The target is a stress-response A/B barrel domain-containing protein from Dickeya.

Target sequence: MLFTFKNPYNWSSPAALEAEEITRSHPLHISEIRGWGCGRNITDRAVAADFVVLGMFDTQQDVAAYLVHSNHQVGVEKWKAIAEWNVVDIDLNSDLSHTYGLLRSLGMAGNNCLEVVGD

Starting nanobody, numbered sequentially along the chain: QVQLVESGGGLVQAGGSLRLSCAASGSISDDDVLGWYRQAPGKERELVAAIIGPTTRSYADSVKGRFTISRDNAKNTVYLQMNSLKPEDTAVYYCNFRRRVGFFIFKDKYAYWGKGTPVTVSS

In silico complex, binder last:
């Protein structure tokens, strides 16, 4: 997922900090999340988003459970107020099978699904 | 391999305080995720408090304003200060440590649990 702030919000906004905290905490509340990473943008490029989230899941059913999970929905409401976002969901077994093999050997990924952030 | 040992649990009257400690056998960095979970009899294990990176703290709504999570990296120790305790806080409290590997934290891989310390709050 890629998040881009709406005006006038930025990383100095209390609402942005709250949204980040809730999002970073999702893997502690949502058992379907197998792997999780977040980061703020570090460049001032015109096309850059402000925040990235990568989630790893075992199945599409686990993604569906995550999407409706009450803890995730709190995050959605916080981000909806301050940002727009784009999402892509990919199947590591079909789209990134050679990369998935590397991630599995390093113990970084589950068996099947990765939420990949893009435009 | 990281081992976690909780201490500081016990019996306390409602309104009292306890401080839980969790000593880790390995080093703890600011990038790791540290947490306290609890499980009451017949209930699922729930998150109580977590430290996520250097500045982020997360608390369950039921403990906000009463509980404070902290760390001492020099001692490889995580604390949970529990104030204004209620009978509903009665549970076994578990320390959890999730080592960050590259960009990710993982649910089970590189995640460690303590054995738990029981807390009983009497009315």

All structures and binding outcomes described here are predictions, with no experimental measurement behind them.

The first design substitutes F to Y at position 106 in the binder's CDR3, where the phenylalanine rests against target G35 and M108. The variant is predicted to bind about equally well, and the starting design is kept. The tyrosine lies against target M56 instead, while some contacts with target P27, L28 and H29 lapse elsewhere. The added hydroxyl seems to offer no net advantage.

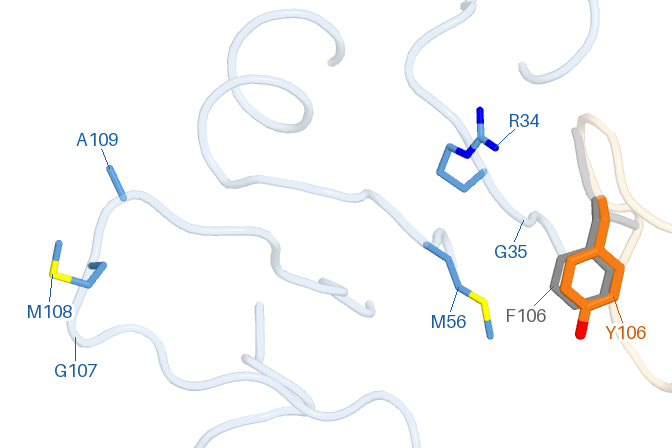
F to Y at position 106 near target G35, M56 and M108, with the old side chain gray, the new one orange and target residues blue. The close-ups each come from a single predicted structure, whose polar contacts are dashed; the description keeps to bonds found in a majority of the models.

The next design combines I to V at position 52 in CDR2 with F to K at 104, I to V at 105 and K to S at 107 in CDR3. On the target, the original residues touch R24, S25 and L28; W36, L54 and M56; P27 and W36; and S31 and R34, respectively. Predicted affinity comes out far behind the starting design. No reliable pose emerges, but a charged lysine plausibly suits the hydrophobic patch poorly.

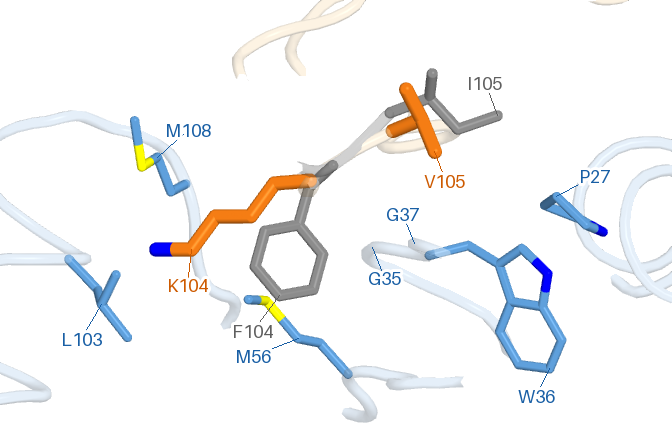
F to K at position 104 and I to V at 105, overlaid on the earlier pose near target P27, W36 and M56.

A to R at position 50 replaces a CDR2 alanine that only grazes target L28. The variant shows much poorer predicted binding and cannot be placed with confidence. There is probably too little room for a long, charged side chain beside that leucine.

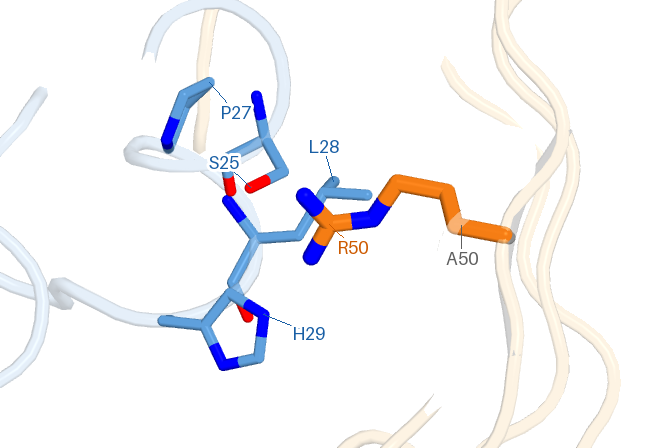
A to R at position 50, overlaid on the earlier pose near target L28 and H29.

K to R at position 107 alters a lysine that hydrogen-bonds to the backbone of target S31 and pairs, backbone to backbone, with the like-charged target R34. Binding is predicted to improve, making this the best design so far. The arginine keeps both hydrogen bonds and adds a salt bridge to target D58. Its longer reach and broad guanidinium group likely explain the gain.

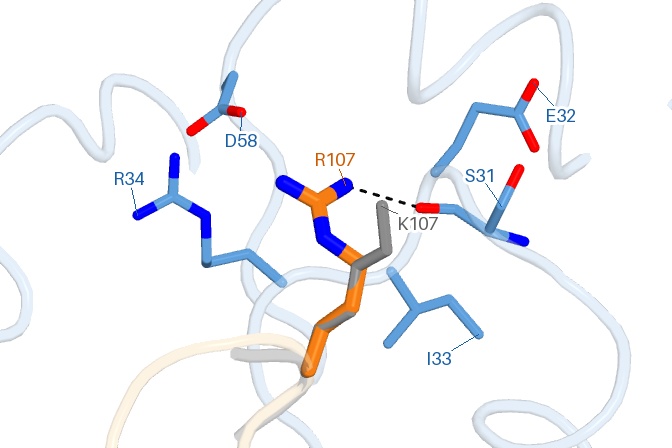
K to R at position 107 near target S31, R34 and D58.

On this background come I to V at position 105, F to W at 106 and R to H at 107. The old side chains touch target P27, cover target G35 and M108, and form the salt bridge, respectively. The variant is predicted to bind far worse. Backbone pairing survives and the tryptophan meets target R34, G35 and M56, but the valine loses target P27. The histidine forms neither the salt bridge nor the hydrogen bond to target S31, a likely part of the cost.

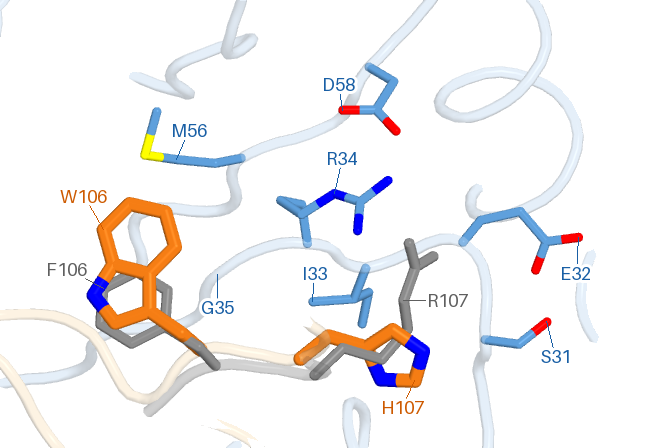
R to H at position 107 and F to W at 106 near target S31, R34, M56 and D58.

Another design makes R to A at position 100, I to L at 105, F to M at 106 and K to T at 109. These CDR3 residues lie by target R24, P27, G35 and M108, and G107, in that order. Computed affinity falls far behind the best design so far. The methionine retains its predecessor's partners, but the other three side chains largely disengage, and binder Y37 loses its hydrogen bond to the backbone of target L28. Several small losses may add up.

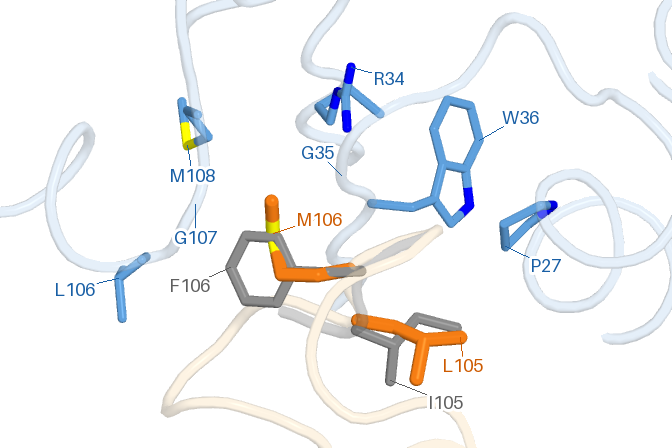
F to M at position 106 and I to L at 105 near target P27, G35 and M108.

R to V at position 98, F to V at 104 and D to Y at 108 are tried together. The arginine hydrogen-bonds to the backbone of target P27, the phenylalanine covers the hydrophobic patch, and the aspartate forms a salt bridge with target R34. The variant shows far poorer modelled binding, without a dependable pose. Removing two polar anchors while shrinking a hydrophobic one is a plausible cause.

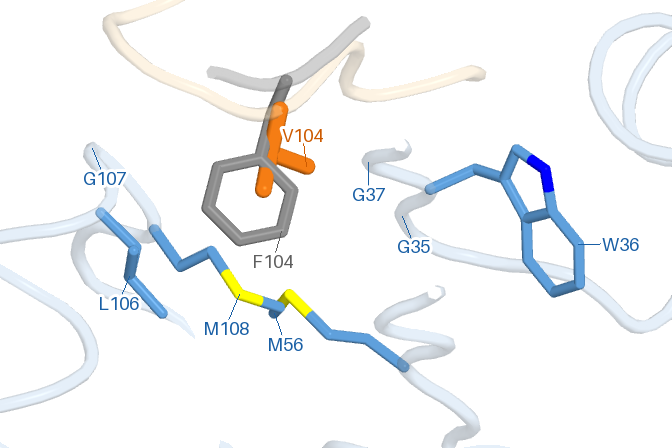
F to V at position 104 near target W36, G37 and M56.

The following design carries S to N at position 58 in CDR2, R to Y at 100, F to W at 103 and I to N at 105. On the target, the serine brushes E21 and S25, the arginine lies near R24, the phenylalanine touches G37, C38 and L54, and the isoleucine meets P27. Binding is predicted to weaken greatly. The pose is too uncertain for contacts to explain why.

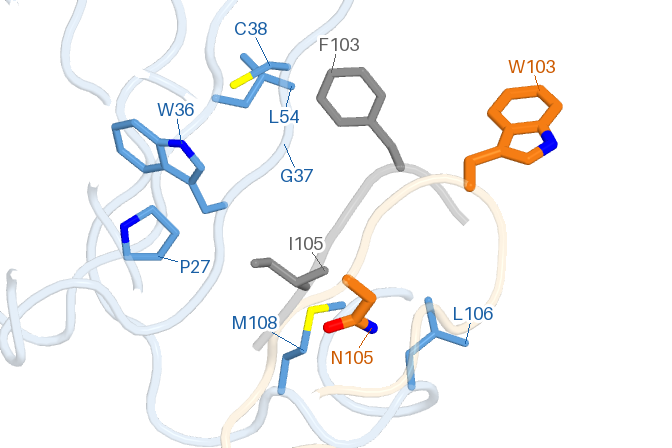
F to W at position 103 and I to N at 105, overlaid on the earlier pose near target P27, G37 and C38.

T to Y at position 56 and S to D at 58 are next combined with F to W at 104 and I to L at 105. The first pair faces the target helix around E21 and S25, and the second the hydrophobic patch and target P27. The variant is predicted to bind better, and all four substitutions are carried forward. The tyrosine stays on target E21, the aspartate hydrogen-bonds to target H29, and the tryptophan spans target G35, W36, L54, M56 and M108. The leucine keeps only the backbone bond to target W36, while binder R107 gains target I33 but loses its salt bridge. The broader ring and new hydrogen bond may outweigh the losses, although neither is tested alone.

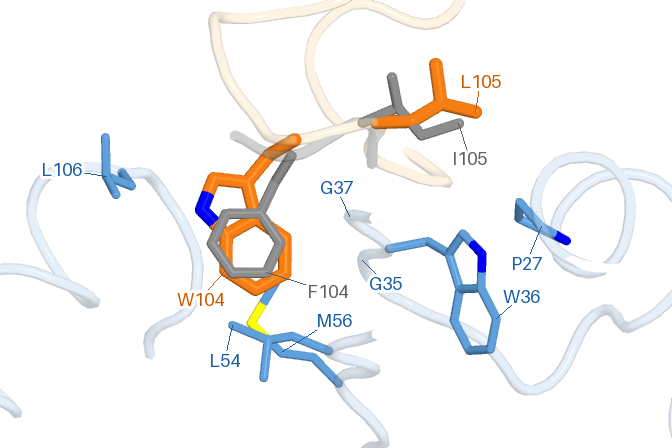
F to W at position 104 and I to L at 105 near target W36, L54 and M56.

The next substitutions are G to T at position 53, F to I at 103 and A to N at 111. Only the phenylalanine has steady partners, target G37, C38 and L54. Predicted affinity comes out ahead, and this becomes the best design so far. The isoleucine touches only target G37, the threonine skims target R24, and the asparagine makes no lasting contact. The benefit may be indirect, since binder I52 gains target R24, binder W104 gains target G37, and binder R107 recovers its salt bridge.

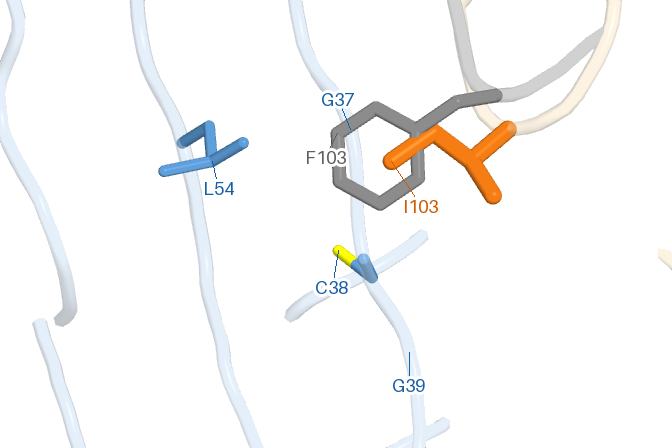
F to I at position 103 near target G37, C38 and L54.

D to Y at position 58, F to D at 106 and R to Y at 107 replace partners of target H29, M108, and S31 and D58, respectively. The variant shows much poorer predicted binding. The tyrosines lean on target H29 and R34 without reproducing the polar side-chain bonds, and the aspartate hardly engages. Aromatic bulk appears not to compensate for the lost interactions.

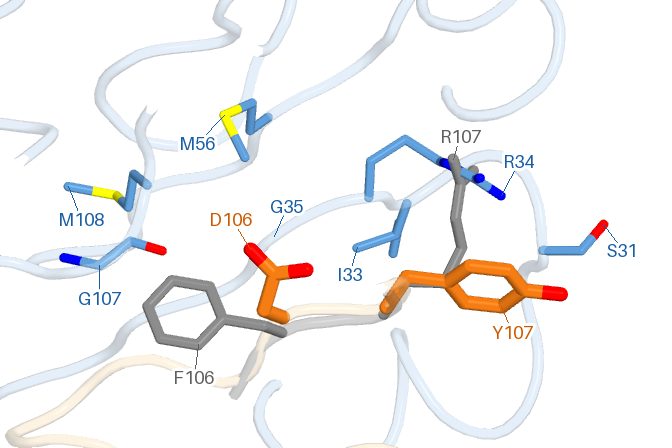
R to Y at position 107 and F to D at 106 near target S31, R34 and M108.

V to G at position 33 in CDR1 accompanies F to L at 106 and R to K at 107, whose original side chains reach target L28, M108 and D58, respectively. Binding is predicted to weaken sharply. All three contacts disappear, and a new hydrogen bond from binder T55 to target E21 apparently cannot offset them. Lysine again lacks the salt bridge, consistent with the earlier single substitution.

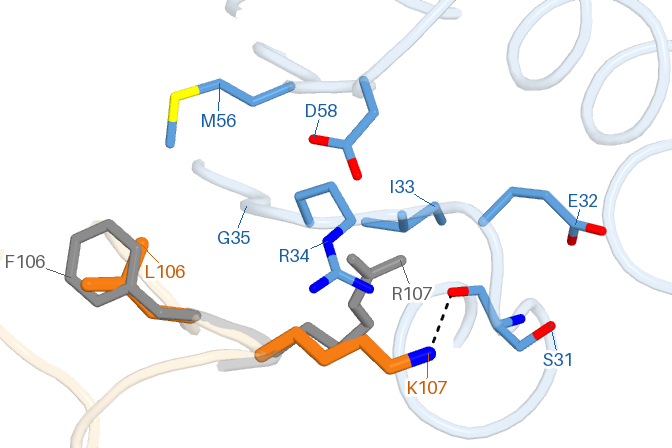
R to K at position 107 and F to L at 106 near target R34, M56 and D58.

R to G at position 98, W to F at 104 and R to G at 107 change the residues holding target P27 and L28, the hydrophobic patch, and target S31, R34 and D58. The variant is predicted to bind far worse and has no trustworthy pose. The glycines remove two anchoring side chains and probably loosen CDR3.

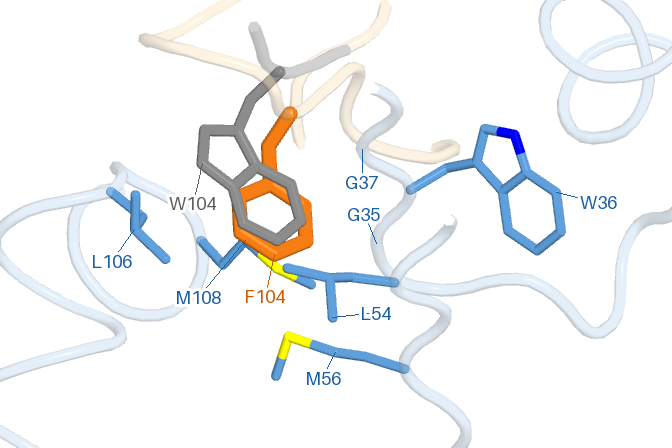
W to F at position 104 near target W36, L54 and M56.

Y to F at position 56 removes the hydroxyl from a ring resting on target E21. Computed affinity comes out about even, so tyrosine stays. The phenylalanine makes the same contact, suggesting that the hydroxyl contributes little.

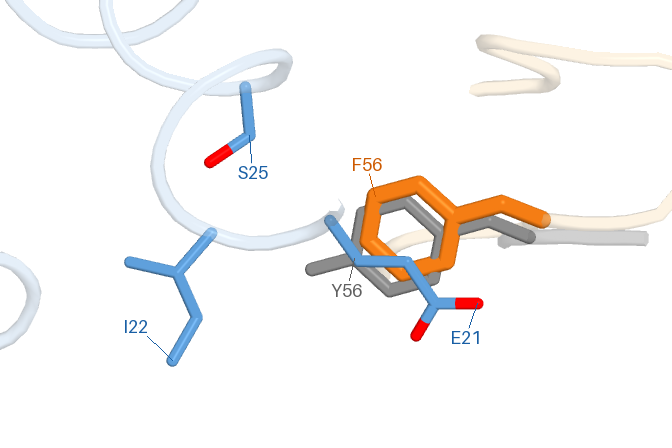
Y to F at position 56 near target E21, I22 and S25.

A to P at position 50, Y to G at 56 and R to Q at 100 alter residues beside target L28, E21 and R24, respectively. The variant shows poorer predicted binding. The proline settles against target L28, but the glycine scarcely reaches target E21, the glutamine has no stable partner, and binder D58 loses its bond to target H29. A looser CDR2 grip may outweigh any relief of charge repulsion.

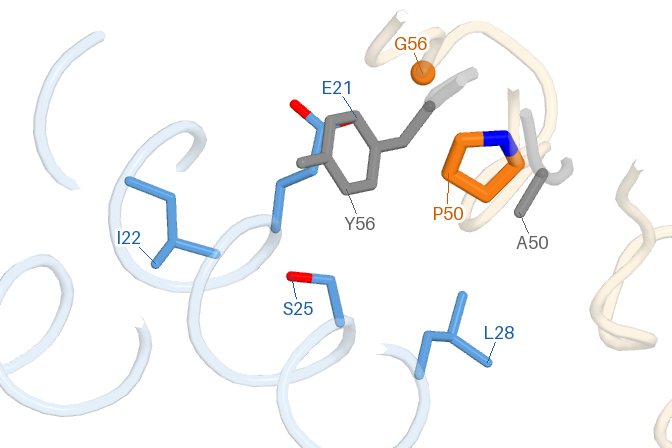
Y to G at position 56 and A to P at 50 near target E21, S25 and L28.

Y to D at position 56, L to R at 105, R to Y at 107 and K to S at 109 affect contacts with target E21, the W36 backbone, S31 and D58, and G107, respectively. Predicted affinity falls far behind the best design so far, and the pose is unresolved. Repulsion from target E21 and loss of the salt bridge could both contribute.

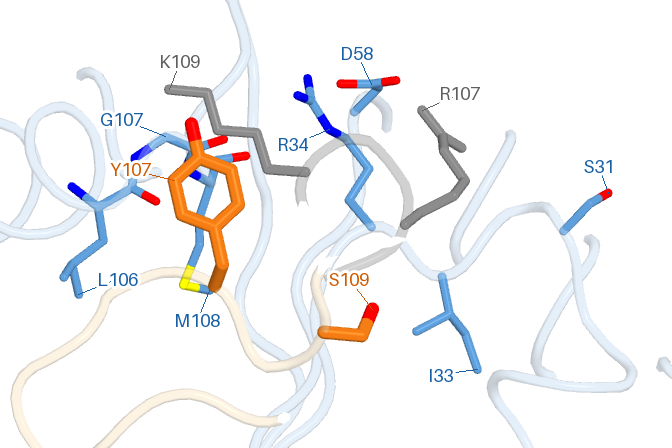
R to Y at position 107 and K to S at 109, overlaid on the earlier pose near target R34, D58 and G107.

The best design overall carries T53, Y56, D58, I103, W104, L105, R107 and N111. It is predicted to bind far better than the starting nanobody, with a confidently modelled interface.

Final sequence: QVQLVESGGGLVQAGGSLRLSCAASGSISDDDVLGWYRQAPGKERELVAAIITPTYRDYADSVKGRFTISRDNAKNTVYLQMNSLKPEDTAVYYCNFRRRVGIWLFRDKYNYWGKGTPVTVSS

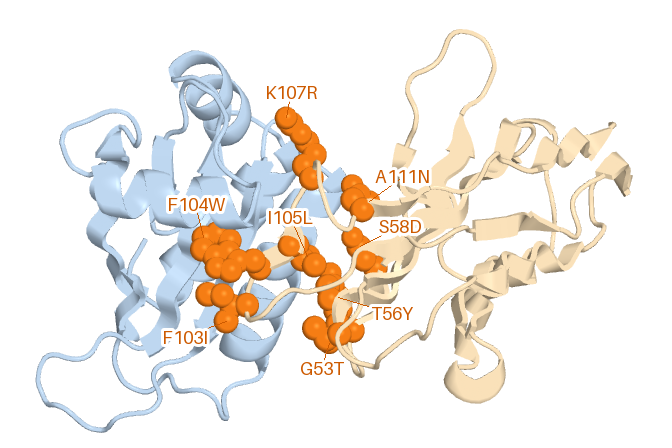
The final complex, with the target pale blue, the binder pale orange and side chains that differ from the start as orange spheres.

The predictions favor a CDR3 whose backbone at positions 105 and 107 pairs with the target strand at W36 and R34. They favor a large aromatic residue at 104 over target L54 and M56, a phenylalanine or tyrosine at 106, and an arginine at 107 that can reach target S31 and D58. That arginine is the only gain isolated by a single substitution. Binder R98 and D108 supply further polar anchors, to the backbone of target P27 and to target R34.

Along the target's helical face, the favored binder has hydrophobic residues at 33, 47 and 52 around target L28, a small residue at 50, an aromatic ring at 56 and an aspartate at 58 for target H29. The predictions argue against arginine at 50. Less directly, because these changes occur only in combination, they also argue against placing charge at 104 to 106 or replacing the arginines at 98 and 107.